# Side-chain changes in a minibinder against an iron-containing redox enzyme family protein

A phenylalanine on one of the target's helices lay at the heart of the binding site, touched by two binder helices and the binder's C-terminal tail. The target was an iron-containing redox enzyme family protein from Actinomycetota, and the binder was an 83-residue minibinder. All structures were modelled, and effects on binding were computed from them, not measured.

Target sequence: MMAVDADRVEKELTEVMNSQWFETGPFMIEFAEGKVPKEKLVRFAPSYCFQVDNFKRCVAAVYAKAEPRDVRELMLENIEEEHGEGDPSRDHAQLVARFGRALGADLPTPYDLEPIPESRQWVERILKVCLEEEFVVGLAALSYGIEARTRTMAFLGQIYKEKYGISVEDLEFFFMHIEADEEHAGRAIELIRKYLTTEEQLERAKWAVGEVLDATRVVAEGMERVCSA

Starting binder: MSRFEEALELLARIIKNGEDDTELAVLLVKSYGKEFGFDKEETEEIVDALEENKDDEEKRERALTELVRLIIKKRGSKLLSAV

This is the structural model for those sequences.
Amino acid sequence: MMAVDADRVEKELTEVMNSQWFETGPFMIEFAEGKVPKEKLVRFAPSYCFQVDNFKRCVAAVYAKAEPRDVRELMLENIEEEHGEGDPSRDHAQLVARFGRALGADLPTPYDLEPIPESRQWVERILKVCLEEEFVVGLAALSYGIEARTRTMAFLGQIYKEKYGISVEDLEFFFMHIEADEEHAGRAIELIRKYLTTEEQLERAKWAVGEVLDATRVVAEGMERVCSA
Amino acid sequence: MSRFEEALELLARIIKNGEDDTELAVLLVKSYGKEFGFDKEETEEIVDALEENKDDEEKRERALTELVRLIIKKRGSKLLSAV
């Protein structure tokens, strides 16, 4: 019987995370040039709130499935951070709503909003993975599919700041993730290396990361549809 | 961590800190330009723009934003999440 090597696990999951290269579409290019009007960009804000508000349910699913205490401790910390660490006004969905209002959205609450279908499917597809797969597979999906990739939110923040004149304060959600994601991503990677030990688990984890990436690509298409109409 | 991920993290930290470090941004572009999808000529042009605009805060911000725009143009579908 052979367990998979932890360095191999990390290498192959990273390869999946980075394997889906395709050309940037015209919408993202126009956005980066500041050419997409704010009144169109704002149309995605409720869907963005919806995704952020519901993401912590995916973390809770991994929490519920994780028998190891160290995995549950990390998931609890992630959930607490997403909820604002004891301050409900700092729930991450509230930070997204603040950004949405700076774009011009009428968003008195980030909660109970109707998202575009792609955003609802994003939550449903990721939650399904986290509920149905072994906890280490769900952990890999969240880590390599989402948390390891959020460091680039600062790039979106820079475009909104410089091209759209949105304040750093209203862009807090975009700039906060560098520090938080770095620590949690590193701890998650260590736990994946510790608990992902079989070929079957690795095969499922690679599929699960791909599932998250595809769900995210589909959201990008939906955002383009509503913000270009 | 791949070289591409290293490049993304370094640039994100330059952006987040709010302090312009033109020297670090130039080093980043010289060291990781290929990972961002730049050829040699594009790399040289970007470095020149960063250095030419280093003496004024507003100009530094525009030059940094232009770098981000060019990376998005080359790699944006993989670089940026819709979320």

That phenylalanine, F155, met binder residues L8, L11 and I15 in helix 1, V68 in helix 4 and L79 in the tail. Salt bridges joined binder R13, K16, E61 and R69 to target E182, E179, K161 and E33, respectively.

## 1. V68F

Binder V68 rested against target F155, Q158 and I159. V68F appeared to leave predicted affinity far lower. The variant could not be placed reliably on the target, perhaps because a space suited to valine had no room for a ring.

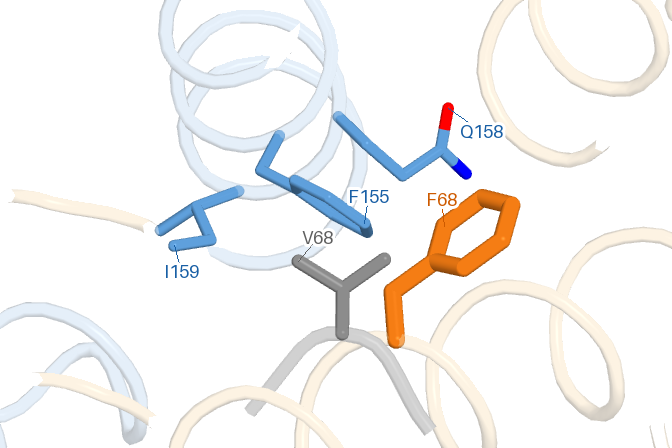
V68F beside target F155, Q158 and I159, with the old side chain gray, the new one orange and target residues blue. The close-ups each come from a single predicted structure, whose polar contacts are dashed; some don't hold up in repeat predictions, and the text doesn't count them.

## 2. T65K

T65K replaced a helix 4 threonine that hydrogen-bonded to target Q158 and touched E162 and K163. Once it was made, the binder was predicted to grip far more loosely than the starting design. No dependable complex emerged. The long lysine may have forfeited the hydrogen bond while bringing positive charge near target K163.

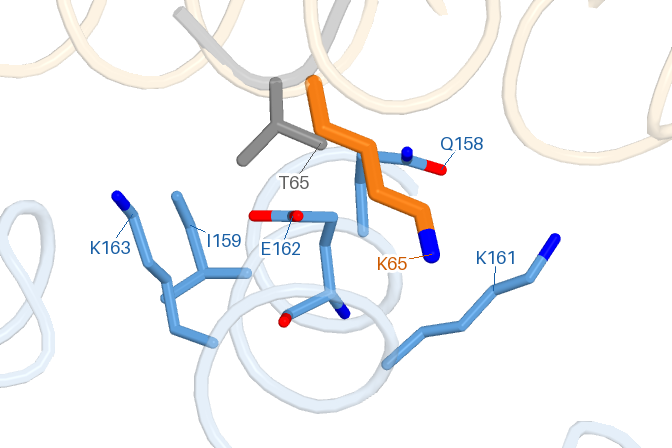
T65K laid onto the earlier pose, with target Q158, E162 and K163.

## 3. E61K

E61K reversed the charge of a helix 4 residue that hydrogen-bonded to target Q158 and paired with K161. With this change, the binder was expected to bind much less tightly. Its position was uncertain, but turning a salt bridge into a repulsion was a plausible cause.

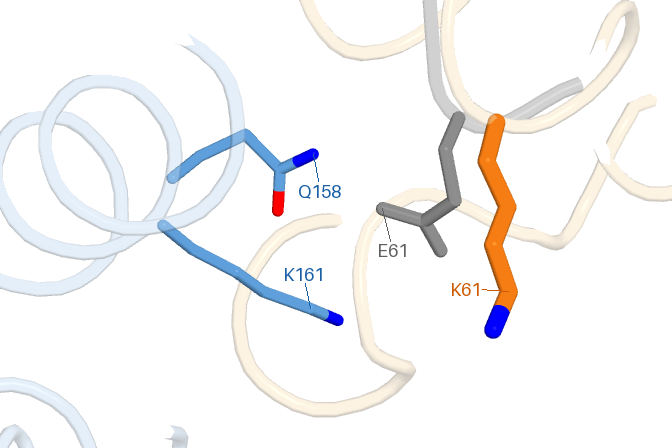
E61K laid onto the earlier pose, with target Q158 and K161.

## 4. E5L and K73M

E5L and K73M made two charged residues hydrophobic: E5 in helix 1, which touched target M17, and K73 in helix 4, which touched target I29. Together they pushed computed binding sharply downward. There was no trustworthy structure to explain this, and neither change could be blamed alone.

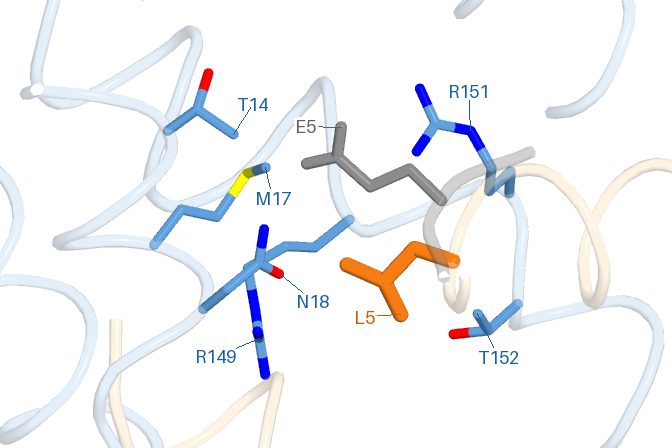
E5L laid onto the earlier pose, with target M17, R149 and R151.

## 5. E9A and I72H

E9A removed a helix 1 charge near target E182. I72H replaced a helix 4 residue that lay against target A32 and I159 and made a backbone hydrogen bond to T24. Predicted association was strongly disfavored relative to the starting design. The binding mode was unresolved, though a polar histidine in a hydrophobic patch may have outweighed any relief of repulsion.

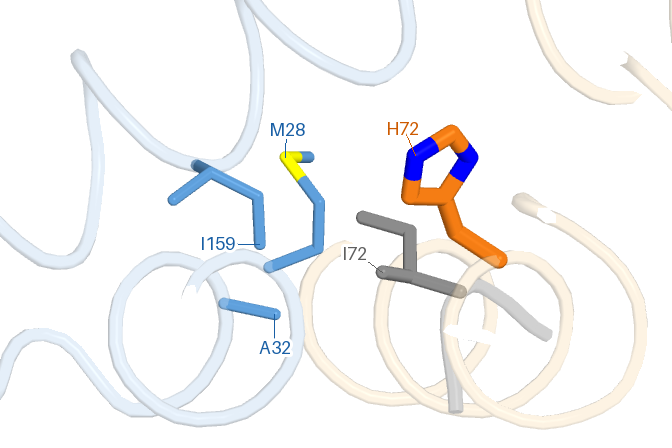
I72H laid onto the earlier pose, with target M28, A32 and I159.

## 6. S81R

S81R lengthened a tail residue that only grazed target T216. The change raised predicted affinity and was carried forward. The arginine hydrogen-bonded to the backbone of target M17 and lay against R149. Its reach apparently compensated for that like charge and for a lost contact between binder K78 and target F22.

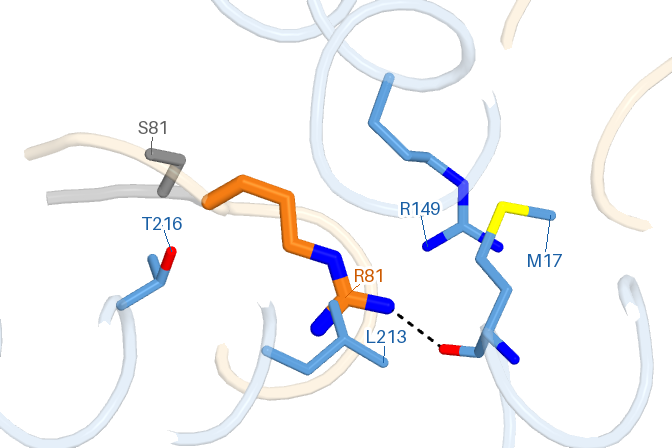
S81R with target M17, R149, L213 and T216.

## 7. E61D

E61D shortened the acid that engaged target Q158 and K161, close to E162. It seemed to leave modelled affinity far below that of the best design so far. Aspartate kept the salt bridge, while the hydrogen bond to Q158 now involved backbone. So small a difference did not readily explain the loss.

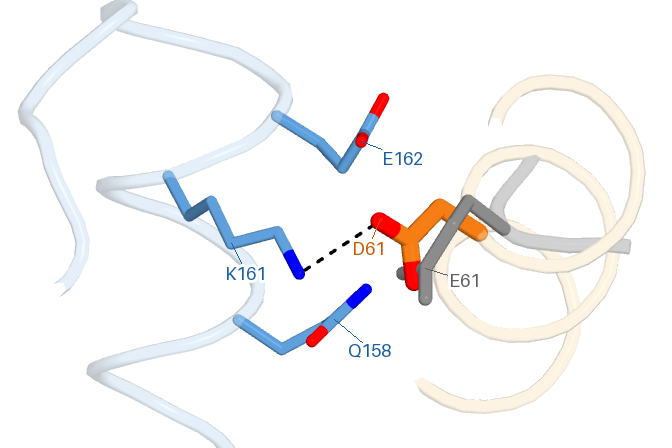
E61D with target Q158, K161 and E162.

## 8. R69L

Binder R69, in helix 4, lay across target A32 and E33 and formed a salt bridge with the latter. After R69L, the predicted grip was far looser. No reliable placement was found, suggesting that hydrophobic contact could not replace the charge pair.

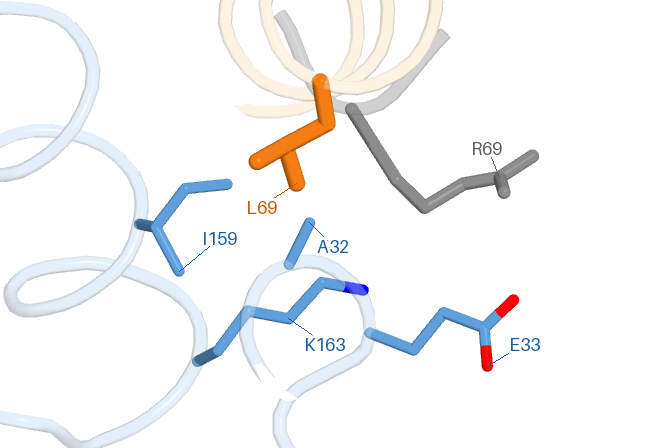
R69L laid onto the earlier pose, with target A32 and E33.

## 9. E9G and L79I

E9G removed a side chain that touched target R151 and sat near E182. L79I reshaped a tail residue lying against target T152 and F155. With both, the binder was expected to bind more tightly, and they were kept alongside S81R.

Binder G9 scarcely reached target R151, I79 retained the F155 contact and a backbone hydrogen bond to T152, and binder R13 gained contact with target I178. Relief of repulsion from E182 may have helped, although the two changes were not separated.

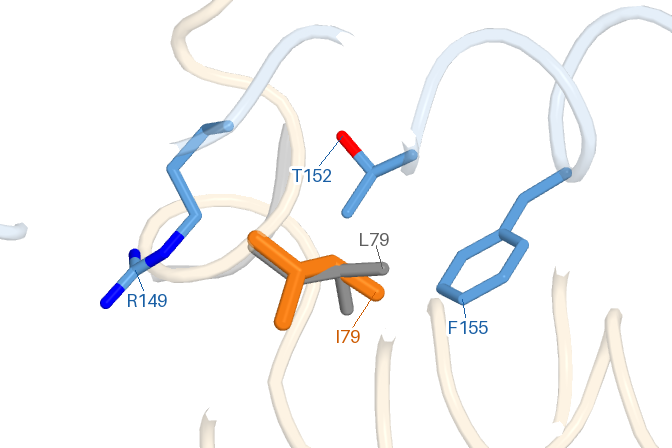
L79I with target R149, T152 and F155.

## 10. E5F and G76P

E5F replaced a glutamate that by now formed salt bridges with target R149 and R151. G76P replaced a helix 4 glycine with a backbone hydrogen bond to target T24. The pair drove predicted binding steeply downward.

The binder shifted, with F5 against target M17 and A148, P76 against target W21, and S77 no longer bonded to the backbone of target F22. Either the lost salt bridges or proline's strain on the helix could have been responsible.

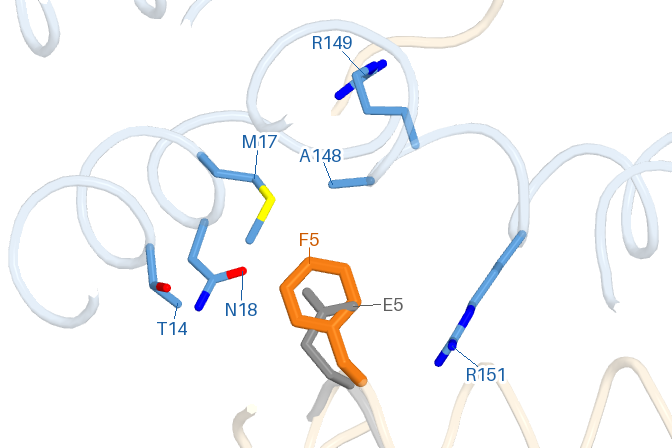
E5F with target M17, A148, R149 and R151.

## 11. L8F, K78Y and L80Y

L8F, K78Y and L80Y introduced aromatic rings. Binder L8 had touched target R149, T152 and F155; K78 had touched target N18, W21 and R149; and L80 had touched target M28 and L156. Computed association was favored over the best design so far, and all three changes were retained.

Binder F8 stayed on target T152 and F155, while Y78 hydrogen-bonded to target N18 and lay against R149 and T152. Binder Y80 settled among target I146, R149, T150 and M153, with a backbone hydrogen bond to T152. Together the rings probably filled this surface better, offsetting the loss of binder E5's salt bridges and R81's bond to target M17.

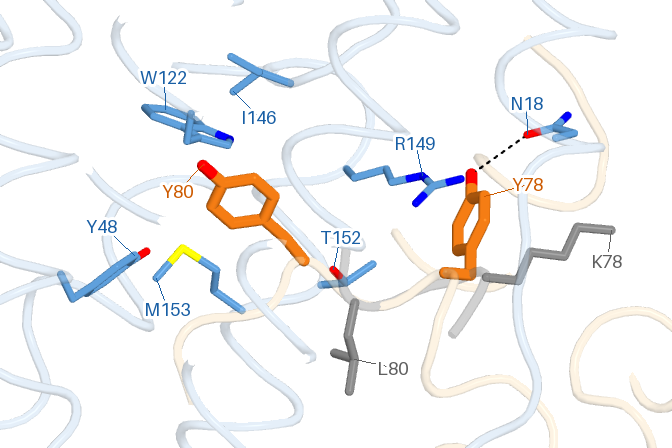
L80Y and K78Y with target N18, I146, R149, T152 and M153.

## 12. R69Q, G76P and V83M

This trial combined R69Q, G76P and V83M. Binder R69 had paired with target E33, G76 had bonded to target T24, and the terminal V83 had rested on target F27, M28 and F44. The combination appeared to leave predicted affinity lower.

Binder Q69 hydrogen-bonded to the backbone of target A32, P76 touched target F22, E23 and T24, and M83 moved to target L156 and M223. Losing the salt bridge and glycine's hydrogen bond may have cost more than these contacts returned.

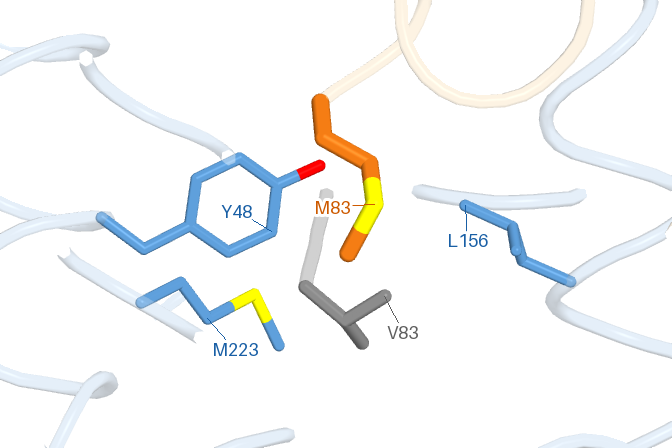
V83M with target Y48, L156 and M223, the old binder laid onto the new pose.

## 13. E5R and Y78A

E5R reversed a charge beside target M17, and Y78A removed the ring that engaged target N18, R149 and T152. Once both were made, the modelled grip was much looser. Binder R5 sat near the like charge of target R151, while A78 touched only target W21. Binder S2 also lost its hydrogen bond to N18. Repulsion and lost contacts probably both contributed.

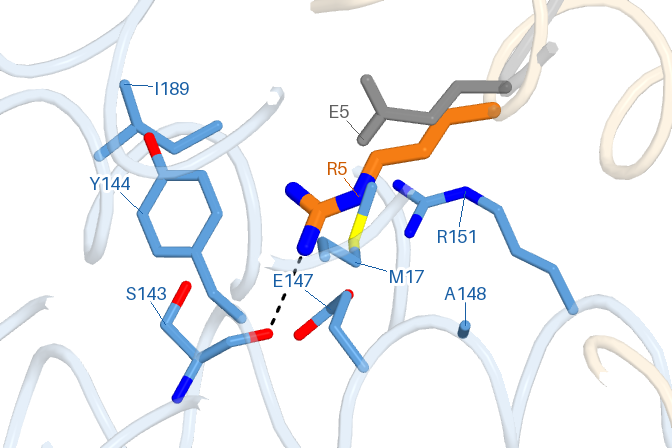
E5R with target M17, A148 and R151.

## 14. E61D and V83M

E61D shortened the partner of target Q158 and K161, and V83M lengthened the residue on target F27, M28 and F44. The binder was expected to bind about as tightly as before, and neither change was adopted.

Binder D61 kept both polar interactions, and M83 touched target F31, F44 and M223. Given trial 7, either methionine compensated for aspartate or the intervening changes made the shorter acid tolerable.

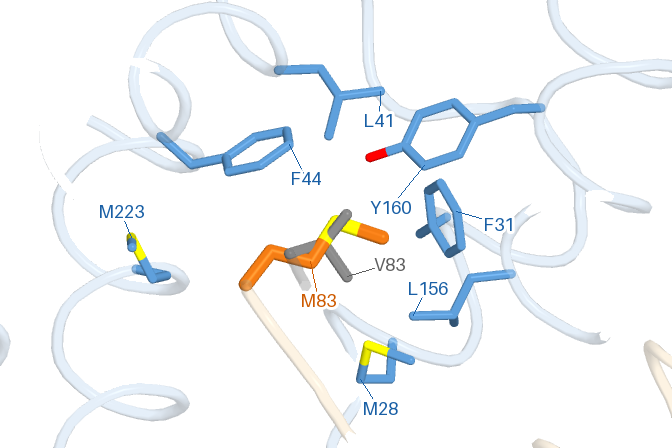
V83M with target M28, F31, F44 and M223.

## 15. T65R

T65R replaced the threonine that bonded to target Q158 beside E162 and K163. It pushed predicted binding far downward. As with lysine, no credible complex formed in the model, suggesting that this position did not accommodate long, positive side chains.

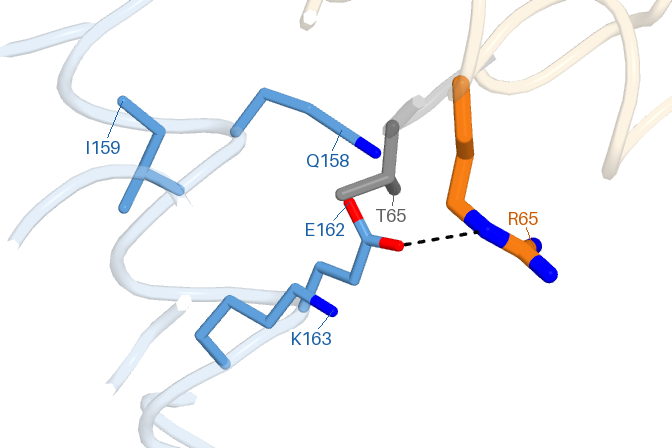
T65R with target Q158, I159, E162 and K163.

## 16. E5Y

E5Y replaced the glutamate resting on target M17. Predicted association was disfavored relative to the best design so far. The tyrosine instead met target A148 and R151, with a backbone hydrogen bond to the latter, while binder Y78 and T65 lost contact with target T152 and K163, respectively. An acid may have suited the nearby target arginines even without direct salt bridges.

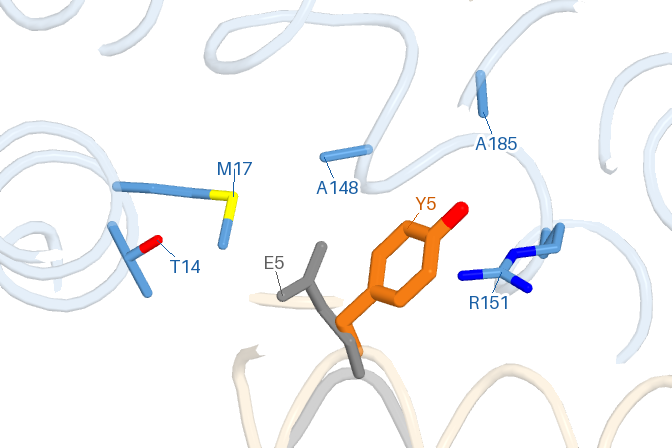
E5Y with target M17, A148 and R151.

## The final design and what the predictions favored

The best design overall came from trial 11 and carried L8F, E9G, K78Y, L79I, L80Y and S81R. Its interface was modelled with confidence, and its predicted binding was far stronger than that of the starting design.

Final binder: MSRFEEAFGLLARIIKNGEDDTELAVLLVKSYGKEFGFDKEETEEIVDALEENKDDEEKRERALTELVRLIIKKRGSYIYRAV

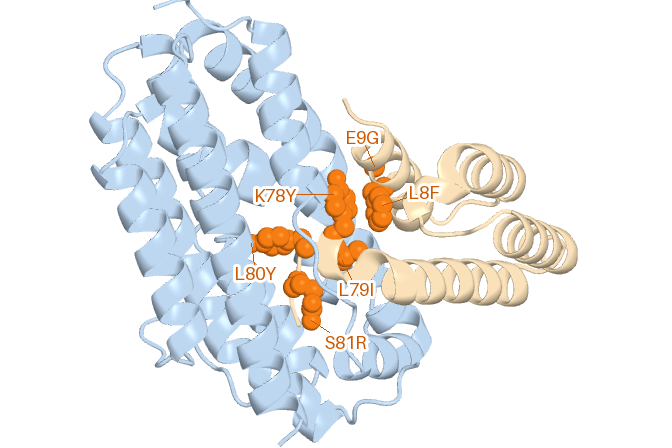
The final complex, with the target pale blue, the binder pale orange and side chains that differ from the start as orange spheres.

The predictions favored a hydrophobic cluster around target F155, formed by binder F8, L11, I15, V68, I71 and I79, with I72 against target A32 and I159. Around it, they favored matched polar partners: binder E61 for target Q158 and K161, T65 for target Q158, and R69 for target E33. Binder R13 and K16, never varied, faced the acidic patch of target E179 and E182.

Predicted gains came from arginine at binder position 81, from glycine at 9 together with isoleucine at 79, and from phenylalanine at 8 together with tyrosines at 78 and 80.

The predictions argued against a bulky ring at binder position 68, positive charge at 61 or 65, and leucine at 69. Aspartate at 61 was at best tolerated. Every variant that replaced E5 fared worse, although only tyrosine was tested alone. Histidine at 72, methionine at 73, proline at 76 and alanine at 78 appeared only in losing combinations, so the case against each was less certain.